# Substitutions in a minibinder against a GxxExxY protein

The target is a GxxExxY protein from Bacteroidota, possibly a single domain of it.

Target sequence: MSKAELNRIHTRIFEAASEIYANLGQGLDTEIYLTCFMHELRLKGLLFKRGVTFPVIYKNIKTNREIIVDLMIENQLLVDVTPSESITPLQMSSMSSKLKIAQKRMGILLTFNALTVTEGYRKILNNS

Starting binder: SFFSNFPPKLASILLIIKFILETNFVENDDDENHEELIKATDKLLSLIESAGYTDEQEEIAIEYLQRVIAEGYQARHRRRRRRRR

The predicted pose of the binder on its target:
Amino acid sequence: MSKAELNRIHTRIFEAASEIYANLGQGLDTEIYLTCFMHELRLKGLLFKRGVTFPVIYKNIKTNREIIVDLMIENQLLVDVTPSESITPLQMSSMSSKLKIAQKRMGILLTFNALTVTEGYRKILNNS
Amino acid sequence: SFFSNFPPKLASILLIIKFILETNFVENDDDENHEELIKATDKLLSLIESAGYTDEQEEIAIEYLQRVIAEGYQARHRRRRRRRR
């Protein structure tokens, strides 16, 4: 997928998050936000899968464990939704690790408990 | 001003983004599916991508585009709430 196509997708994701912030505000259970977010993705014509796993292989061994992400959008972007009031450095490091394991270029960390959608939305890139 | 912090070519596209999106939100306040907003946003992304910016400049433009979108959704929601009784 080209950089331009990724820019389109992550902008649609930002629009979806912005709609939810405007309509629901903060402080609800994360599962409610995830449900509404998936509905907004459908309205924007984005394909997604929920609860996607990727196997973890360390050097030449299979750990028989997986990472899990809340959503994978257009088979290209990983999204995790967190209940935290802010996106932490550990969460950003975790998404960076998931991107390397999944061999994906872009991930989004999203919380609906920040003051604004801009503060609750973080793009993470895997620049290999 | 905010725009004076950027090279003229970048400042110009930021002003275009602001004008186009703010006008779009007002003119299409009753568009529940945001069809005109999506068209406008895609055209602005194309303009950004064709401008010959560095990756940093492109990211600045996309982040600004997103900020204007967020502000527009909030303003639209406030206008629609005030009209409900």
């Amino acid at each position: 997928m080209s950089k331009a196509e990724l820019n389109r997708i992550h902008t649609r994701i930002f629009e979806a998050a912005s709609e939810i912030y405007a309509n629901l505000g903060q402080g609800l259970d994360t599962e409610i936000y995830l449900t509404c977010f998936m509905h907004e993705l459908r309205l924007k014509g984005l394909l997604f899968k929920r609860g996607v796993t990727f196997p973890v292989i360390y050097k030449n061994i299979k750990t028989n464990r997986e990472i899990i992400v809340d959503l994978m959008i257009e088979n290209q972007l990983l999204v995790d939704v967190t209940p935290s009031e802010s996106i932490t450095p550990l969460q950003m490091s975790s998404m960076s690790s998931k991107l390397k394991i999944a061999q994906k270029r872009m991930g989004i960390l999203l919380t609906f408990n920040a003051l604004t959608v801009t503060e609750g939305y973080r793009k993470i890139l895997n620049n290999s | 001003s905010f725009f004076s912090n950027f090279p003229p070519k970048l400042a110009s596209i930021l002003l275009i983004i602001k004008f186009i999106l703010e006008t779009n939100f007002v003119e299409n306040d009753d568009d529940e599916n945001h069809e005109e907003l999506i068209k406008a946003t895609d055209k602005l992304l194309s303009l950004i991508e064709s401008a010959g910016y560095t990756d940093e400049q492109e990211e600045i433009a996309i982040e600004y585009l997103q900020r204007v979108i967020a502000e527009g959704y909030q303003a639209r929601h406030r206008r629609r709430r005030r009209r409900r009784r």

All structures and binding effects described here are computed, not measured.

## E49D + D55W

After E49D + D55W, the binder is predicted to gain affinity over the starting design. In helix 2, the shorter D49 still touches target A4 but gives up the hydrogen bond to N7 and the salt bridge to R8. In helix 3, W55 forfeits a salt bridge to target K3 and finds no steady partner. These losses do not explain the gain, and neither substitution can be credited alone. Both carry forward.

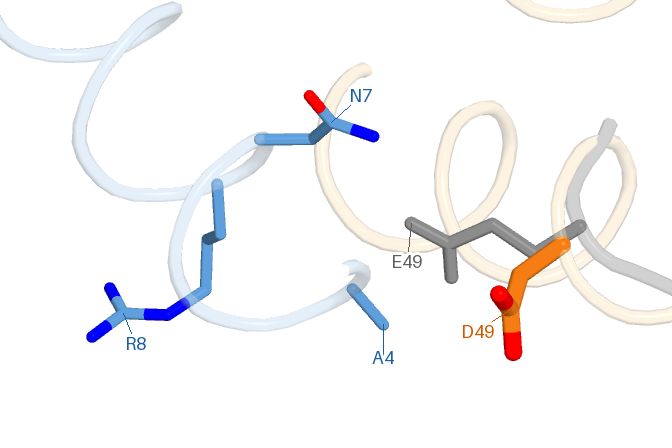
E49D beside target A4, N7 and R8, with the old side chain gray, the new one orange and target residues blue. Only one of the repeated predictions is pictured each time, with dashes for its possible hydrogen bonds; some don't hold up in repeat predictions, and the text doesn't count them.

## E59L

E59L is likely very detrimental to binding relative to the running best. Leucine in helix 3 rests against target H10, K123 and L125, but cannot form the glutamate's salt bridge to K123. That charge pair seems worth more than the added packing.

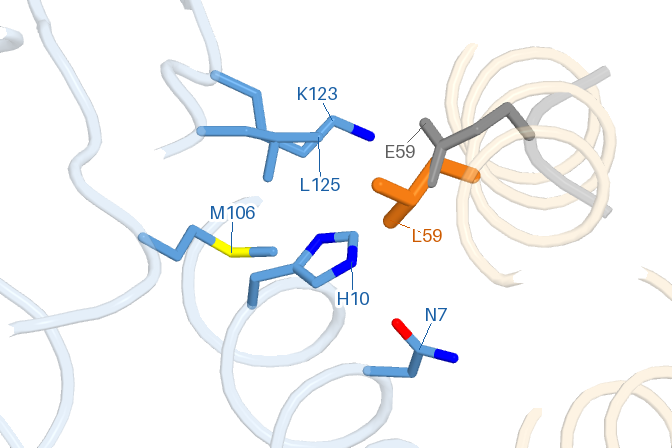
E59L with target N7, H10, M106, K123 and L125.

## I62V + Y73E

Versus the running best, I62V + Y73E is probably a much weaker binder. No reliable bound arrangement emerges. In helix 3, I62 had packed against target N7, and Y73 across E15, S18 and E19. A glutamate between two acids could be repelled, though the shorter valine may also contribute.

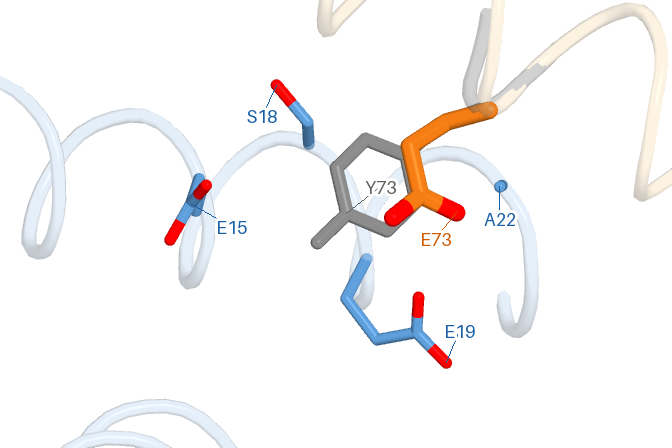
Y73E with target E15, S18, E19 and A22.

## I62N

After I62N, the binder is expected to lose much affinity, and it cannot be placed on the target with confidence. Although its neighbor, target N7, is polar, position 62 appears to need nonpolar bulk.

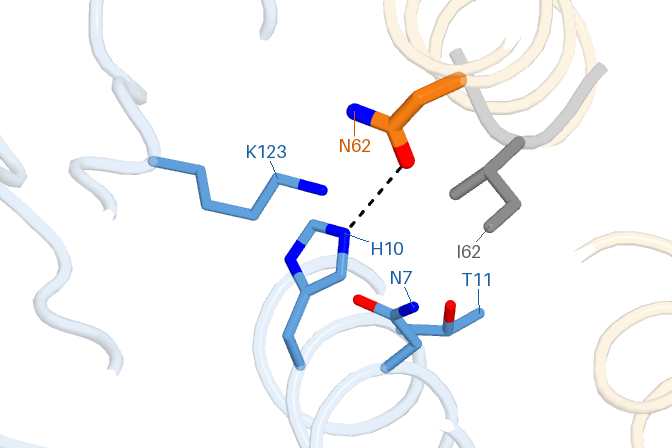
I62N with target N7, H10, T11 and K123.

## I69M

I69M is likely detrimental to binding. The isoleucine in helix 3 lies against target F14 and E15, whereas methionine keeps only E15. A flexible, unbranched chain may fill this space less well.

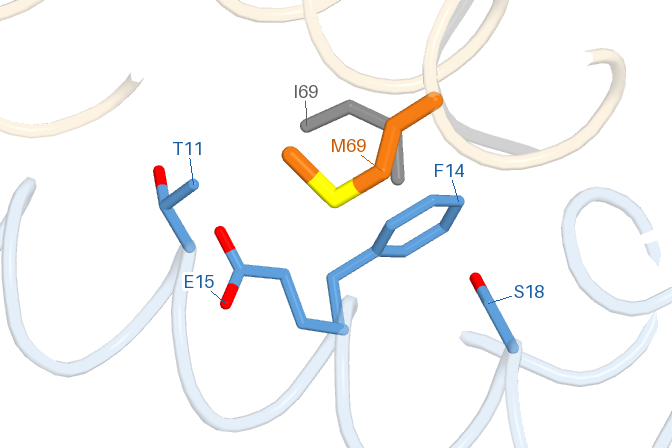
I69M with target T11, F14, E15 and S18.

## I69T

Versus the running best, I69T is probably the weaker binder. Threonine keeps the branching but is smaller and polar, and it only grazes target E15. Together with methionine, this suggests that both shape and nonpolar bulk matter here.

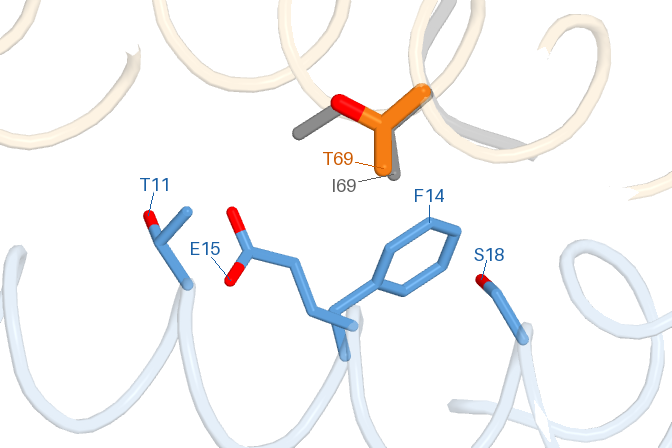
I69T with target T11, F14, E15 and S18.

## L45F + Q66I

After L45F + Q66I, the binder shows a large predicted loss in affinity. F45 in helix 2 extends the leucine's contact with target R8 and T11 to A4 and N7. I66 in helix 3 packs against target H10, T11 and F14 but loses the hydrogen bond to H10. Binder H34 and T41 also lose their hydrogen bonds to target E19 and E15. Broader packing may come at the expense of polar pairing, but either substitution could be responsible.

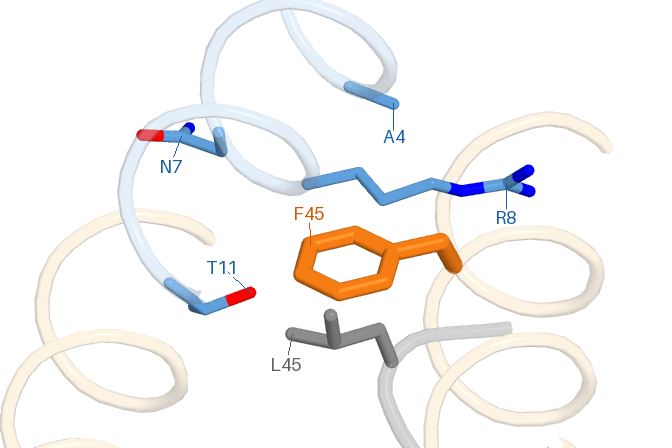
L45F with target A4, N7, R8 and T11.

## L37T

L37T is likely beneficial for binding, and it joins the running best. Neither side chain at this helix 2 position makes steady contact with the target. Elsewhere, binder T41 loses its hydrogen bond to target E15, and I69 no longer packs against target F14, so neither contact seems essential. The reason for the gain is not evident from the interface.

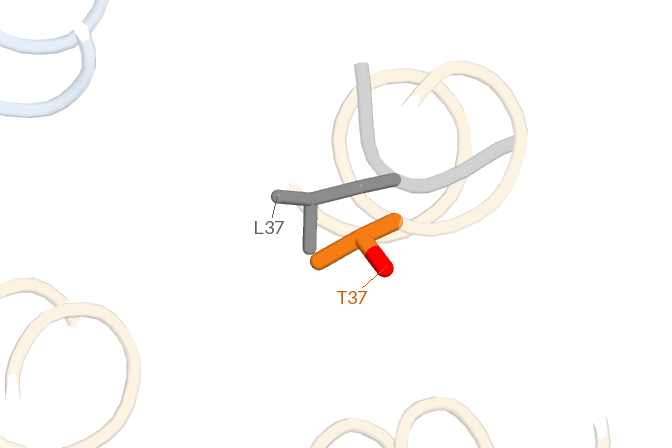
L37T, with no target residue close enough to be drawn.

## L45R + W55M

Versus the running best, L45R + W55M is probably far weaker. R45 hydrogen-bonds to target N7 but abandons the packing against R8 and T11, perhaps repelled by R8. M55 loses the tryptophan's faint touch on target L125. The salt bridges from binder E58 and E59 to target K3 and K123 also disappear. The two substitutions' effects cannot be separated here.

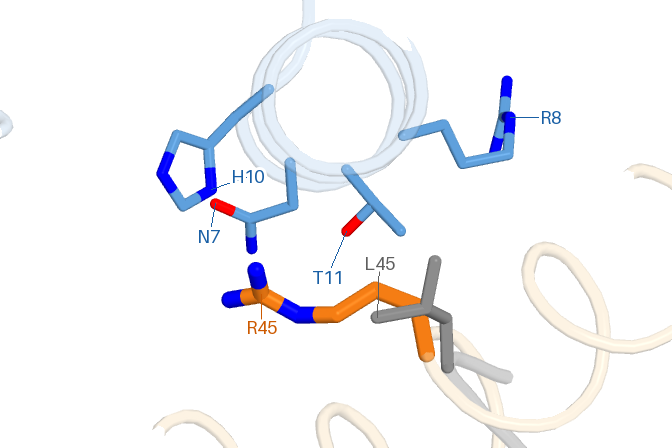
L45R with target N7, R8, H10 and T11.

## E58D + Q66M

After E58D + Q66M, predicted affinity falls sharply. D58 in helix 3 retains the salt bridge to target K3. M66 packs against target H10, F14 and Y121 but makes no hydrogen bond. As with Q66I, a nonpolar residue at 66 accompanies a loss, although the shorter acid at 58 could also be the cause.

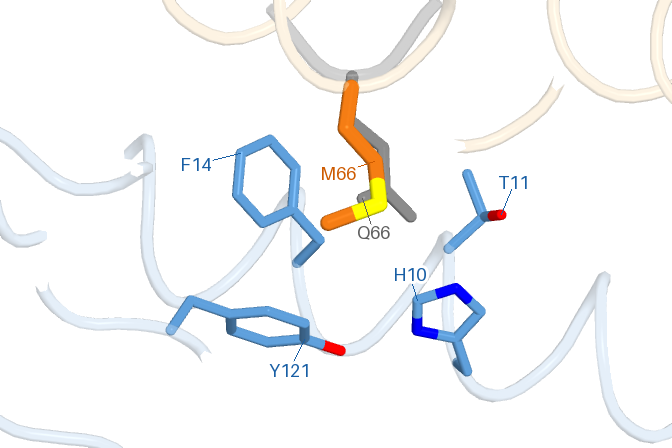
Q66M with target H10, T11, F14 and Y121.

## W55M + Q74N

W55M + Q74N is likely very detrimental to binding. M55 again has no steady target partner, and N74 in helix 3 only brushes target A22, where glutamine had packed. These contact changes look too small to explain such a loss.

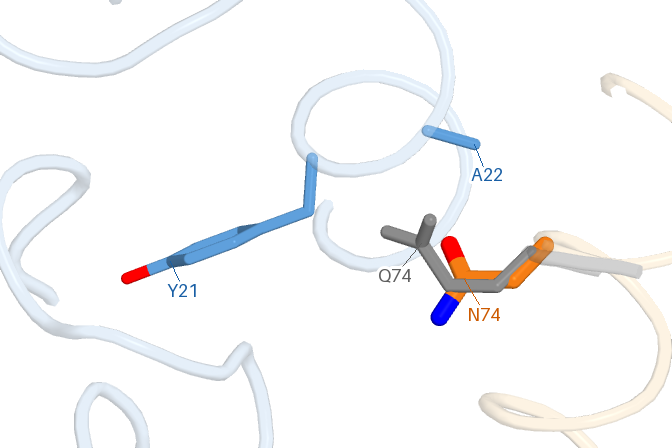
Q74N with target Y21 and A22.

## Q74N

Versus the running best, Q74N alone is probably about as good a binder, and Q74 stays. Contact with target A22 thins, while binder H77 gains a hydrogen bond to target N23. This points to W55M, alone or in combination, as the source of the previous candidate's loss, despite how little the tryptophan touches the target.

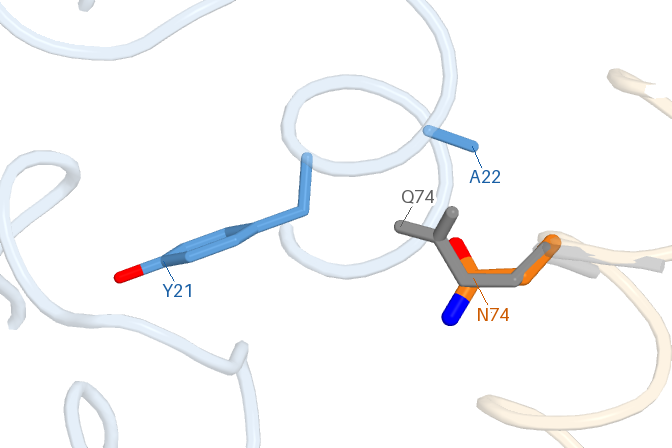
Q74N on its own, with target Y21 and A22.

## H77L

After H77L, the binder is expected to lose much affinity. Leucine in helix 3 still packs against target A22 and N23, but cannot reproduce the histidine's hydrogen bond to the A22 backbone. With the packing partners unchanged, that bond is the likeliest explanation.

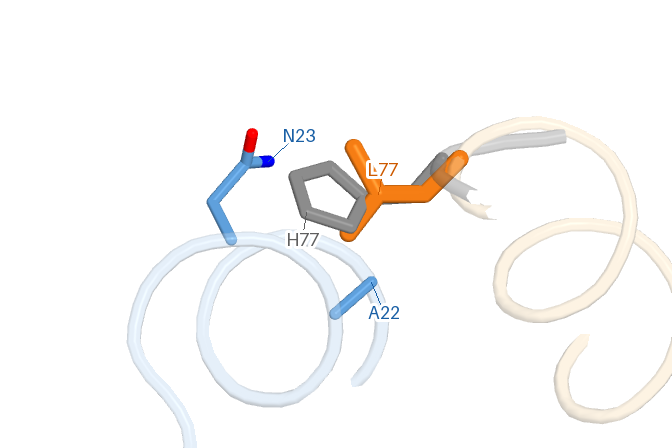
H77L with target A22 and N23.

## E58N + E59W

E58N + E59W is likely very detrimental, and the model finds no dependable binding mode. The pair removes the acids that meet target K3 and K123. This fits the E59L result, although it does not isolate position 58.

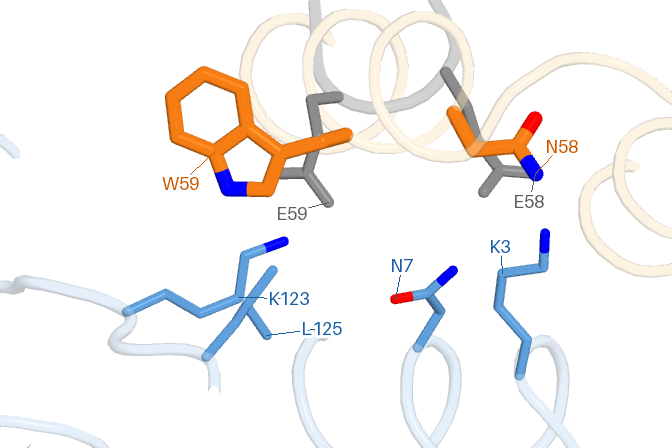
E58N + E59W with target K3, N7, K123 and L125.

## L65D

Versus the running best, L65D is probably a far weaker binder, with no trustworthy placement on the target. L65 has no steady target contact, so lost contacts do not explain this. Aspartate favors helices less than leucine does, and its charge may disturb the packing of helix 3.

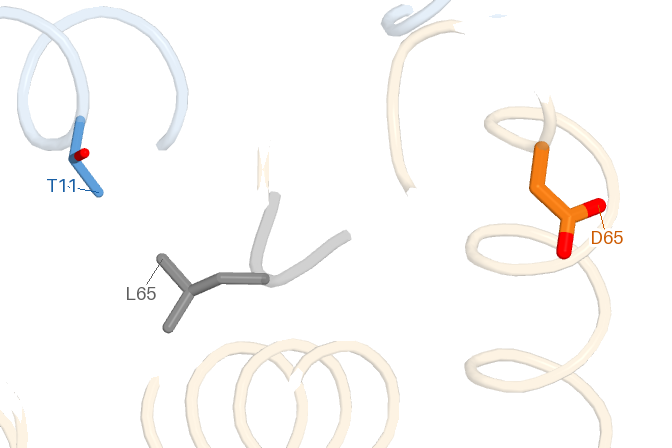
L65D near target T11, with the variant laid onto the earlier design's pose.

## E59K + I62V

After E59K + I62V, the binder shows a large predicted loss in affinity and docks differently. K59 lies against target L125 and N127, while V62 moves from target N7 to K123. Reversing the charge that faced K123 plausibly drives the shift, but I62V has not been tested alone.

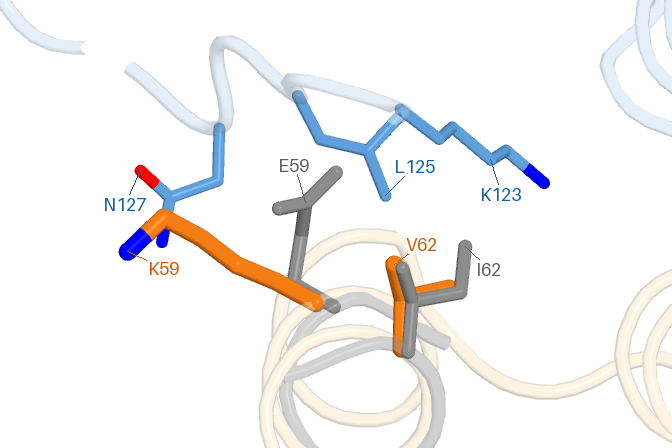
E59K + I62V with target K123, L125 and N127, the old binder laid onto the new pose.

## Q66H

Q66H is likely beneficial for binding, and it is kept. Glutamine had hydrogen-bonded to target H10 and packed against F14. Histidine packs against H10, T11 and F14 and hydrogen-bonds to T11. Its ring seems to suit this mixed patch by adding packing while keeping a polar partner, which isoleucine and methionine could not do.

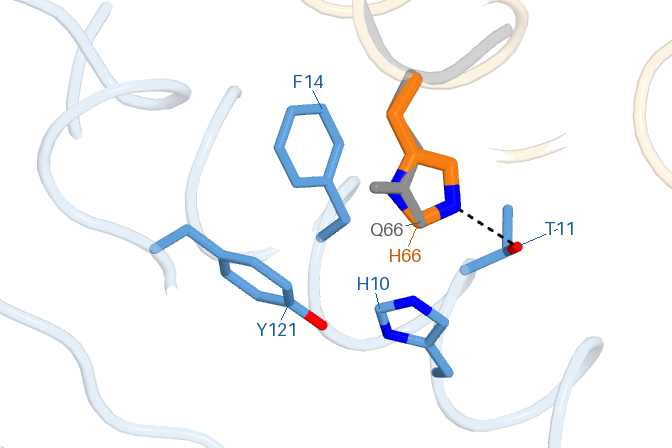
Q66H with target H10, T11, F14 and Y121.

## The best design

The best design carries L37T + E49D + D55W + Q66H. It is predicted to bind far better than the start, with a confidently modelled interface.

Final binder: SFFSNFPPKLASILLIIKFILETNFVENDDDENHEETIKATDKLLSLIDSAGYTWEQEEIAIEYLHRVIAEGYQARHRRRRRRRR

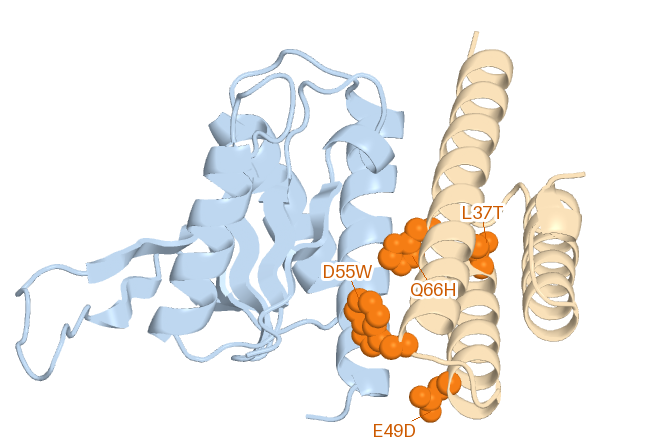
The whole final complex, with the target pale blue, the binder pale orange and side chains that differ from the start as orange spheres.

## What this target wants from a binder

The predictions favor a binder whose helices 2 and 3 lie along the target helix running from K3 to N23. Acidic binder residues meet the target's positive charges: D42 with R12, E58 with K3, and E59 with K123, the best supported of these pairs.

Packing comes from binder L45 on target R8 and T11, I62 on N7, I69 on E15, A70 on F14, and Y73 across E15, S18 and E19. Isoleucine is preferred over the alternatives tried at 62 and 69. Histidine suits positions 66 and 77, where it both packs and hydrogen-bonds, to target T11 and the A22 backbone respectively. Position 74 tolerates glutamine or asparagine.

The predictions also favor T37, W55 and L65, although they make little or no target contact. They argue against removing the negative charge at 59, putting small polar residues at 62 or 69, placing an acid at 65, and trading a hydrogen bond or salt bridge for nonpolar contact alone at 77 or 59.